The target is a YlbF family regulator, its residues written without a prefix: MTDLQKSLLTLKEEINNNDLVKEYFRIRNLVEKNEEINSLKKKINDAQVKLSLSMGEQENHSANKKVYEQLVIKYESHPLIANFLSLQIELRVFLQNIADLLE

The starting antibody Fv, numbered sequentially along its heavy (H:) and light (L:) chains: VH: QVQLVQSGAEVKKPGASVKVSCKASGYTFSIFFLHWVRQAPGQGLEWMGETFLSFDLITYNEKFKGKATMTRDTSTSTAYMELSSLRSEDTAVYYCTIRPLLKRKHDYWGQGTLVTVSS VL: DIVMTQTPLSLSVTPGQPASISCRSSQSLVRRLGRSRLEWYLQKPGQSPKLLIYKNSNRASGVPDRFSGSGSGTDFTLKISRVEAEDVGVYYCFQRRVTEFTFGQGTKLEIK

Structure prediction before any mutation:
Amino acid sequence: MTDLQKSLLTLKEEINNNDLVKEYFRIRNLVEKNEEINSLKKKINDAQVKLSLSMGEQENHSANKKVYEQLVIKYESHPLIANFLSLQIELRVFLQNIADLLE
Amino acid sequence: QVQLVQSGAEVKKPGASVKVSCKASGYTFSIFFLHWVRQAPGQGLEWMGETFLSFDLITYNEKFKGKATMTRDTSTSTAYMELSSLRSEDTAVYYCTIRPLLKRKHDYWGQGTLVTVSS
Amino acid sequence: DIVMTQTPLSLSVTPGQPASISCRSSQSLVRRLGRSRLEWYLQKPGQSPKLLIYKNSNRASGVPDRFSGSGSGTDFTLKISRVEAEDVGVYYCFQRRVTEFTFGQGTKLEIK
């Protein structure tokens, strides 16, 4: 294993051991296992399909849009999802800061 | 040398879905962002989103939230993008691209995947 | 969302002459360390795009020194000091300031 390869593995390990990264994985696992959230995701997907298929039928499209939007609001207002979305932003900024230092 | 090889062209009907793959080879280290970019016929480039391949951190362009779903399989070094509820406006070439974290002077692009949505 | 506006949208240049492409962002692209997060890409006919310039003024690997990027804040310029036939294609500016990224509309460069 070359010195560069060793350095890259060390960097990967340090990133994975960072507290923000660990918290991201912990919350992601909780989201993935949450039955209420998984049910909401399925309802949102079904509502989006129904909304897409109703293009050109103004009254049906408007009603379907309202249903879709209400489901998305409910999803994004879930405390676990709000936390997860916040962590995604923080983690993305953290990774960009690392990339900036290596440039 | 890094290569990105994408899945072949697809023809779909409105309302269907499609899953485009992007396999990375020639680089065994996965600390980088992979981006998806689309280009409708005769149009410019449009950034769709990115994933950090090491642990599947995803940022979508707001325009494509709910339309696109980005995933990856680290065991095969393959990124995926699924487009749902296809419409004729989704007809485009879809590219994957990466910039290695330690080689910022270099970029790598897939060959593009044409997705055609027609009735 | 940061809007990227390129001018001109089309440019026809005699071989050997200079070319200049402008890109304006709706917000400052300056980040930490005072550097603008702007890139330039070239898409040659029938090809995938390729990086030309990163961090506003740094040439990517293999890019000839006749290409240069300049500007700061919201106003950026790509210059080609001496256009060659191989420079034909569409040039895009691209901002990557924080989390959501956007391309300019593109500038098509043709040879007269």
């Amino acid at each position: 294993m070359t010195d560069l390869q060793k350095s890259l593995l060390t960097l990967k390990e340090e990133i994975n051991n960072n507290d923000l990264v660990k918290e991201y994985f912990r919350i992601r696992n909780l989201v993935e296992k949450n039955e209420e959230i998984n049910s909401l995701k399925k309802k949102i997907n079904d509502a989006q399909v129904k909304l897409s298929l109703s293009m050109g039928e103004q009254e049906n499209h408007s009603a379907n849009k309202k249903v879709y939007e209400q489901l998305v609001i409910k999803y994004e207002s879930h405390p676990l999802i709000a936390n997860f979305l916040s962590l995604q932003i923080e983690l993305r900024v953290f990774l960009q800061n690392i990339a900036d230092l290596l440039e | 040398q890094v290569q990105l090889v994408q899945s072949g062209a697809e023809v779909k009907k409105p309302g269907a879905s499609v899953k485009v793959s992007c396999k990375a080879s020639g680089y065994t280290f996965s600390i980088f962002f992979l981006h998806w970019v689309r280009q409708a016929p005769g149009q410019g480039l449009e950034w769709m989103g990115e994933t950090f391949l090491s642990f599947d951190l995803i940022t979508y362009n707001e325009k494509f939230k709910g339309k696109a779903t980005m995933t990856r399989d680290t065991s095969t070094s393959t990124a995926y993008m699924e487009l749902s509820s296809l419409r004729s406006e989704d007809t485009a070439v879809y590219y994957c691209t990466i910039r290695p974290l330690l080689k910022r002077k270099h970029d790598y692009w897939g060959q593009g995947t044409l997705v055609t949505v027609s009735s | 969302d940061i809007v990227m506006t390129q001018t001109p949208l089309s440019l026809s240049v005699t071989p050997g002459q200079p070319a200049s492409i402008s890109c304006r962002s709706s917000q400052s692209l300056v980040r930490r360390l005072g550097r603008s997060r702007l890139e330039w890409y070239l898409q040659k006919p029938g090809q995938s795009p390729k990086l030309l310039i990163y961090k506003n003024s740094n040439r990517a690997s293999g890019v000839p020194d006749r290409f240069s990027g300049s500007g700061s804040g919201t106003d950026f310029t790509l210059k080609i000091s001496r256009v060659e036939a191989e420079d034909v294609g569409v040039y895009y500016c691209f901002q990557r300031r924080v989390t959501e990224f956007t391309f300019g509309q593109g500038t098509k460069l043709e040879i007269k």

All structures and binding effects described here are predicted by computation, and none is measured.

## Round 1: H:F55L

What does H:F55L do to the starting design, the first reference? Computed binding stays about level, and the change is not kept. In CDR-H2, the phenylalanine lies against a hydrophobic target patch of V21, Y24, F25, L91 and L95. Leucine keeps V21, F25 and L95 and adds I15, but loses Y24, L91 and a backbone hydrogen bond to R28. The patch apparently does not require an aromatic ring.

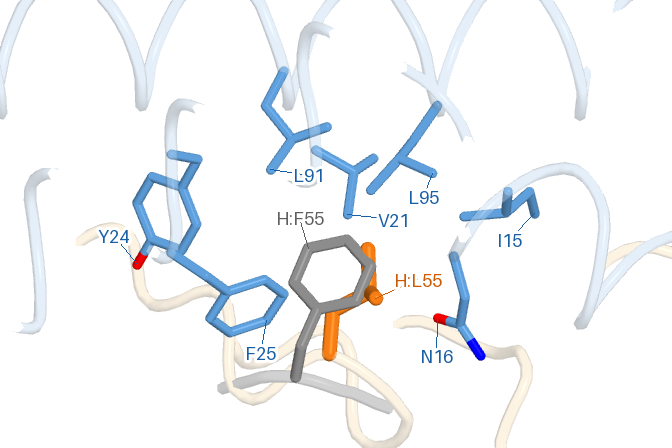
H:F55L, with the old side chain gray, the new one orange, and target residues including V21, F25 and L95 blue. In every panel, a dashed line is a polar contact in that particular model; the discussion ignores those that don't recur across predictions.

## Round 2: H:S30D and H:F55L

What if H:S30D accompanies H:F55L? Computed binding goes up, and the pair becomes the reference. The leucine now meets N16, V21 and F25. In CDR-H1, the serine has no lasting contact and the aspartate only grazes L8, but nearby H:Y27 and H:F29 reach Q5, and H:F29 gains a backbone hydrogen bond to K12. Since leucine alone is neutral, the aspartate seems to matter, perhaps by repositioning its loop.

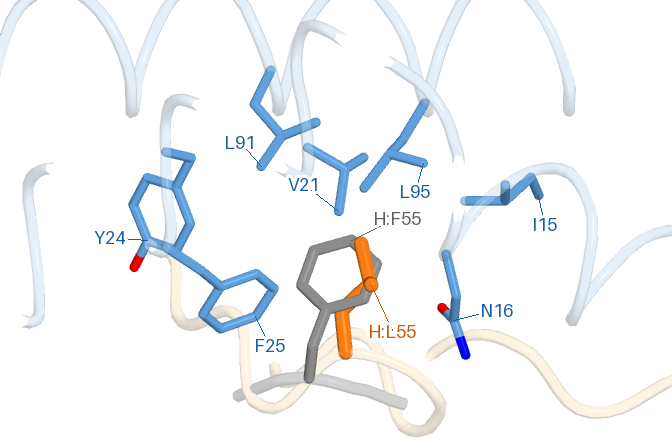
H:F55L beside target N16, V21, F25 and their neighbors.

## Round 3: H:F33M and L:R37Y

How do H:F33M and L:R37Y fare together? They send computed binding sharply down and are dropped. The ring of H:F33 rests against R92, whereas methionine only brushes R92 and Q96. In CDR-L1, tyrosine replaces the arginine's salt bridges to D100 and E103 with packing and a hydrogen bond at D100. Either change could be responsible.

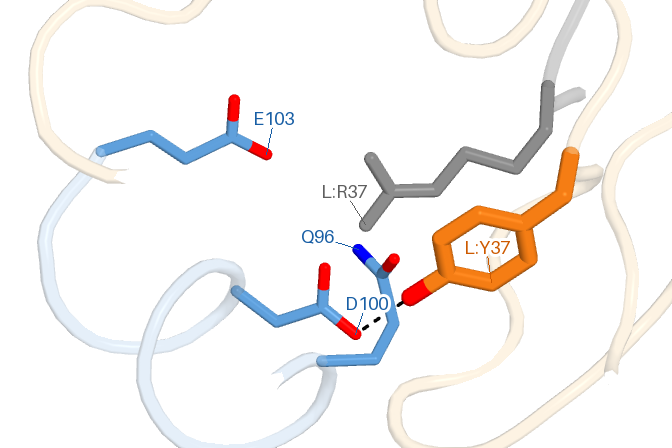
L:R37Y with target Q96, D100 and E103.

## Round 4: H:F29Y and H:S54G

What follows from H:F29Y with H:S54G? Computed binding goes down, so the reference stands. The tyrosine hydrogen-bonds to Q5 and touches L8, but gives up the phenylalanine's contact with L9 and its backbone hydrogen bond to K12. In CDR-H2, glycine loses the serine's contact with K12 and merely skims N16. A looser hold around K12 may explain the result, and both changes are involved in it.

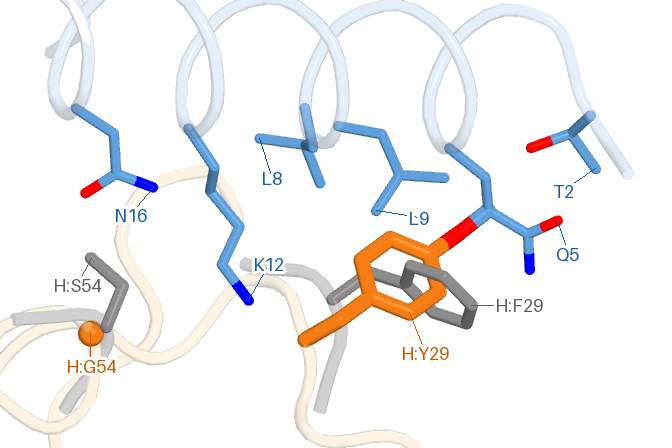
H:F29Y and H:S54G near target Q5, L8, L9, K12 and N16.

## Round 5: H:S54D and H:L57I

Where do H:S54D and H:L57I take the design? Computed binding goes far down, and neither is kept. In the reference, H:S54 touches K12 and H:L57 lies against Y24 and L91. The variant cannot be placed reliably on the target, so there are no new contacts to explain the loss.

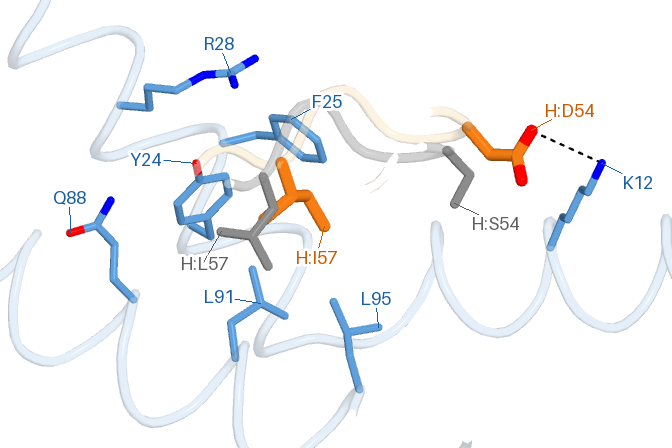
H:S54D and H:L57I with target residues including K12, Y24 and L91.

## Round 6: H:R104L

What is the effect of H:R104L in CDR-H3? Computed binding goes down, and the arginine stays. Leucine still touches E103 but cannot form the arginine's salt bridge, which suggests that this acidic end of the target favors a positive partner. Some CDR-H1 contacts with L11 and K12 also disappear.

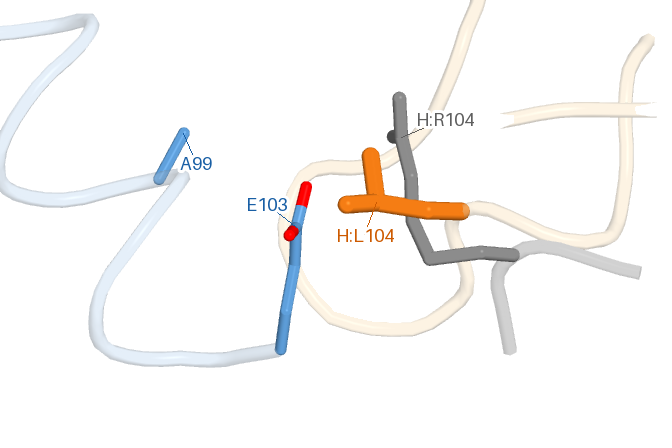
H:R104L beside target A99 and E103.

## Round 7: L:K55R

How does the design respond to L:K55R in CDR-L2? Computed binding is essentially unchanged, and the reference keeps its lysine. Both side chains form a salt bridge with E103, although arginine lacks the lysine's packing against it. The charge seems to matter more than the shape that carries it.

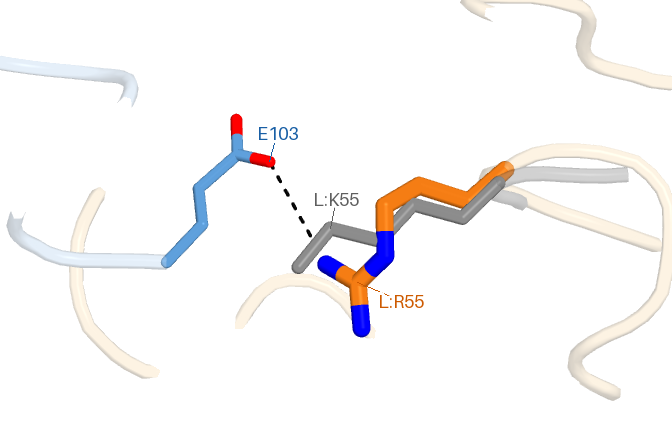
L:K55R next to target E103.

## Round 8: H:L55F and L:R37W

What happens with H:L55F and L:R37W? The pair brings computed binding down and is set aside. The restored phenylalanine keeps V21 and F25, leaves N16, and adds I15, L91 and L95. Tryptophan lies against Q96 and D100 without the arginine's salt bridges. Because phenylalanine and leucine perform alike in round 1, suspicion leans toward the tryptophan, though it is not tested alone.

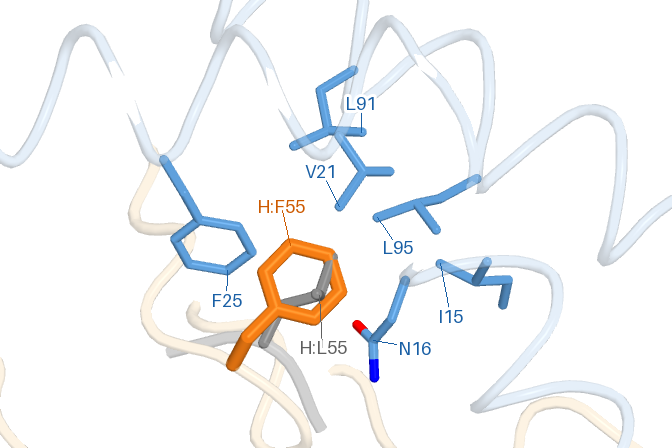
H:L55F among target I15, V21, F25, L91 and L95.

## Round 9: H:L102V, L:R37Y and L:R96S

What comes of combining H:L102V, L:R37Y and L:R96S? Computed binding goes up, and all three enter the reference. In CDR-H3, the smaller valine keeps the leucine's contacts with target L4 and L8. Tyrosine again trades the salt bridges for a hydrogen bond to D100, while elsewhere H:D30 gains a salt bridge with K12.

Neither L:R96 nor L:S96, in CDR-L3, makes a lasting contact here. However, the arginine sits near target R92 in the starting design and several variants, so removing it may ease repulsion. No single change can be credited, but the tyrosine from round 3 can evidently belong to an improved design.

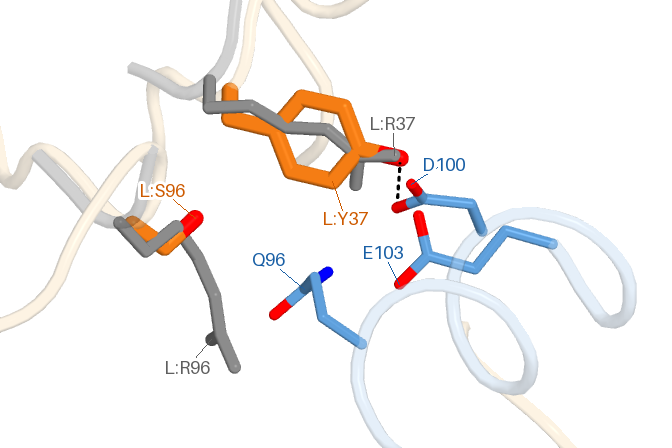
L:R37Y and L:R96S with target Q96, D100 and E103.

## Round 10: H:F33W

What does H:F33W do in CDR-H1? It moves computed binding up and gives a new reference. Tryptophan retains the phenylalanine's contacts with R92 and L95 and extends to A99, while H:E50 gains packing against R92. The broader ring probably covers more of this helix face, a reading that also fits methionine's faint contact in round 3.

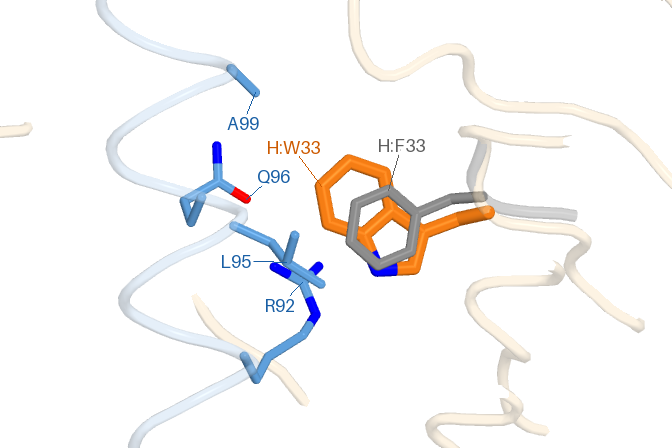
H:F33W beside target R92, L95, Q96 and A99.

## Round 11: H:L55W, L:R31H and L:Y37K

How do H:L55W, L:R31H and L:Y37K work out? Computed binding goes down steeply, and the reference holds. Tryptophan keeps the leucine's contacts and adds I15. At D100, histidine offers a hydrogen bond in place of the arginine's salt bridge, while lysine offers a salt bridge in place of the tyrosine's hydrogen bond. CDR-H1 also loses contacts with Q5, L9 and L11. These exchanges do not clearly account for so large a loss.

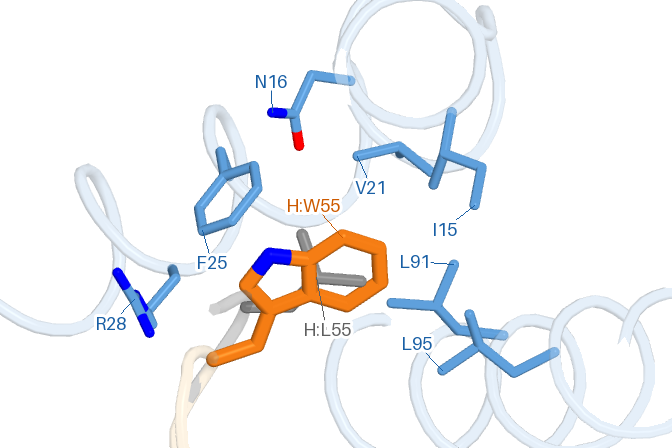
H:L55W among target residues including I15, V21, F25, L91 and L95.

## Round 12: H:S54D

What does H:S54D do by itself? Computed binding goes down, so serine remains. The serine only grazes K12 and F25, whereas aspartate settles against K12 without forming a salt bridge. Meanwhile H:D30 loses its own bridge to K12, so a second acid may disturb an existing pairing. H:L101 also shifts from L11 and I98 to target L102.

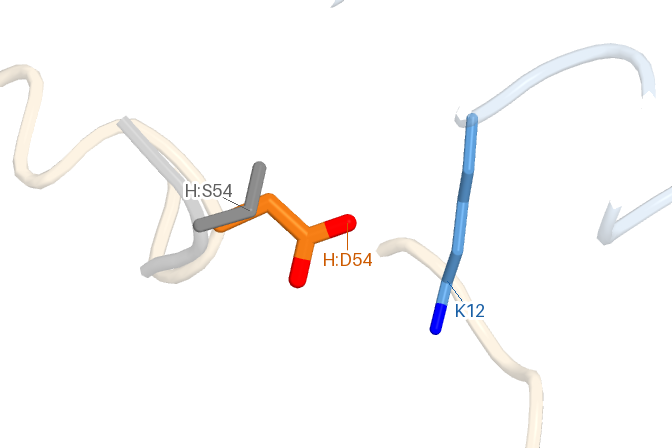
H:S54D next to target K12.

## Round 13: L:R35V, L:Y37S and L:R97V

What results from L:R35V, L:Y37S and L:R97V? Computed binding goes down by a wide margin, and all are discarded. L:R35 hydrogen-bonds to the backbone of D100 and touches E103, while valine simply rests against D100. The short serine loses the tyrosine's hydrogen bond to D100, and neither L:R97 nor its replacement engages the target consistently. Lost polar contacts around D100 are a plausible cause, although the changes cannot be separated.

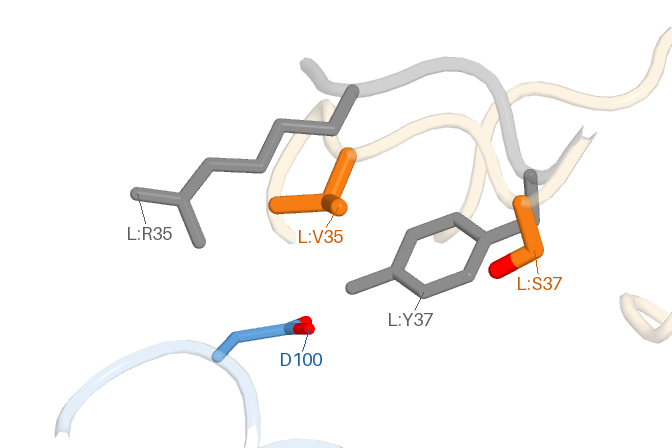
L:R35V and L:Y37S near target D100, with the old binder superimposed on the new pose.

## Round 14: L:L33N

How does L:L33N in CDR-L1 compare with the reference? Computed binding holds about steady, and the change is not adopted. Leucine lies against D100, whereas asparagine only brushes D100 and E103, and neighboring L:R32 loses its hydrogen bond to N97. Neither original contact appears essential.

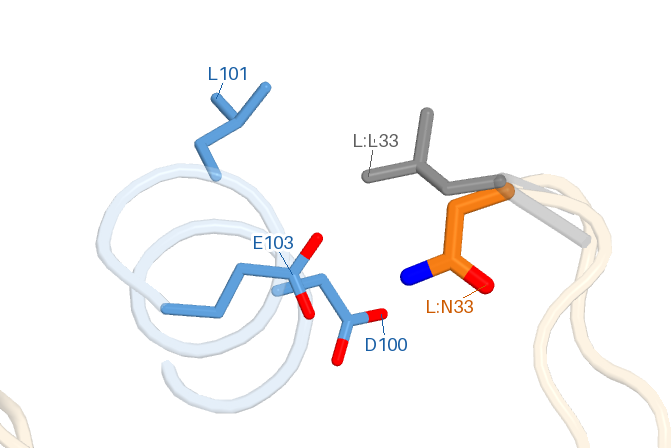
L:L33N with target D100, L101 and E103.

## Round 15: L:L33N and L:V98T

What if L:V98T joins L:L33N? There is no clear shift in computed binding, and the reference stays. The asparagine behaves as before. In CDR-L3, neither valine nor threonine keeps contact with the target, which may explain the tolerance, although adjacent L:T99 now touches R92.

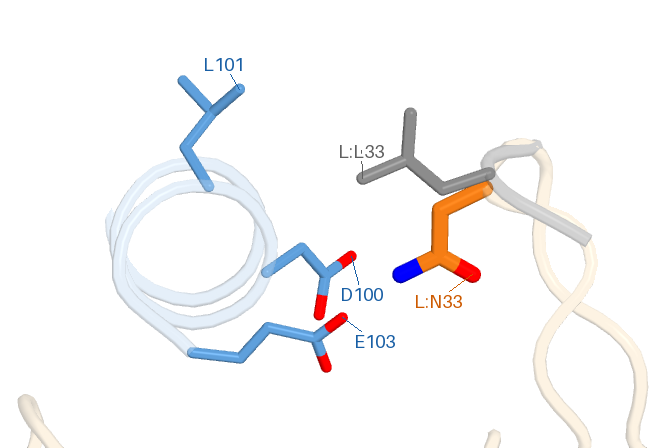
L:L33N beside target D100, L101 and E103.

## What this target wants

The best design comes from round 10, with computed binding far above the start. It carries H:S30D, H:F33W, H:F55L, H:L102V, L:R37Y and L:R96S: VH: QVQLVQSGAEVKKPGASVKVSCKASGYTFDIFWLHWVRQAPGQGLEWMGETFLSLDLITYNEKFKGKATMTRDTSTSTAYMELSSLRSEDTAVYYCTIRPLVKRKHDYWGQGTLVTVSS VL: DIVMTQTPLSLSVTPGQPASISCRSSQSLVRRLGRSYLEWYLQKPGQSPKLLIYKNSNRASGVPDRFSGSGSGTDFTLKISRVEAEDVGVYYCFQSRVTEFTFGQGTKLEIK

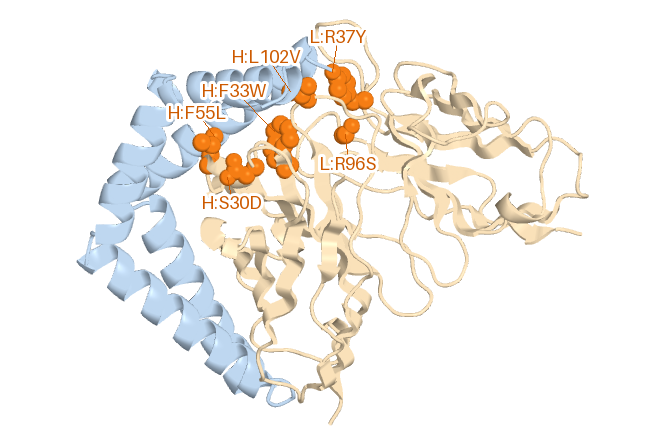
The final complex, with the target pale blue, the binder pale orange, and side chains that differ from the start as orange spheres.

The predictions favor hydrophobic heavy-chain residues against the target's helices. A broad aromatic ring at H:33 covers R92, L95 and A99, while H:E50 pairs with R92. Leucine or phenylalanine at H:55 suits the patch around V21, F25 and L95, with H:L57 alongside. H:F29, H:I31, H:L101 and H:V102 together cover L8, L9 and L11. Near K12, the favored arrangement is aspartate at H:30 with serine at H:54.

Around the acidic D100 and E103, the predictions favor positive charges and hydrogen-bond donors. The best design has arginine at L:31 and L:35 and tyrosine at L:37, though these positions vary only in combinations. Lysine or arginine serves at L:55. Arginine is preferred to leucine at H:104, even though its salt bridge is absent from the final model.

The clearest things to avoid are aspartate at H:54 and leucine at H:104, since each lowers computed binding alone. Less certainly, the predictions discourage methionine at H:33, a positive charge at L:96 near R92, and stripping CDR-L1 of its polar contacts with D100.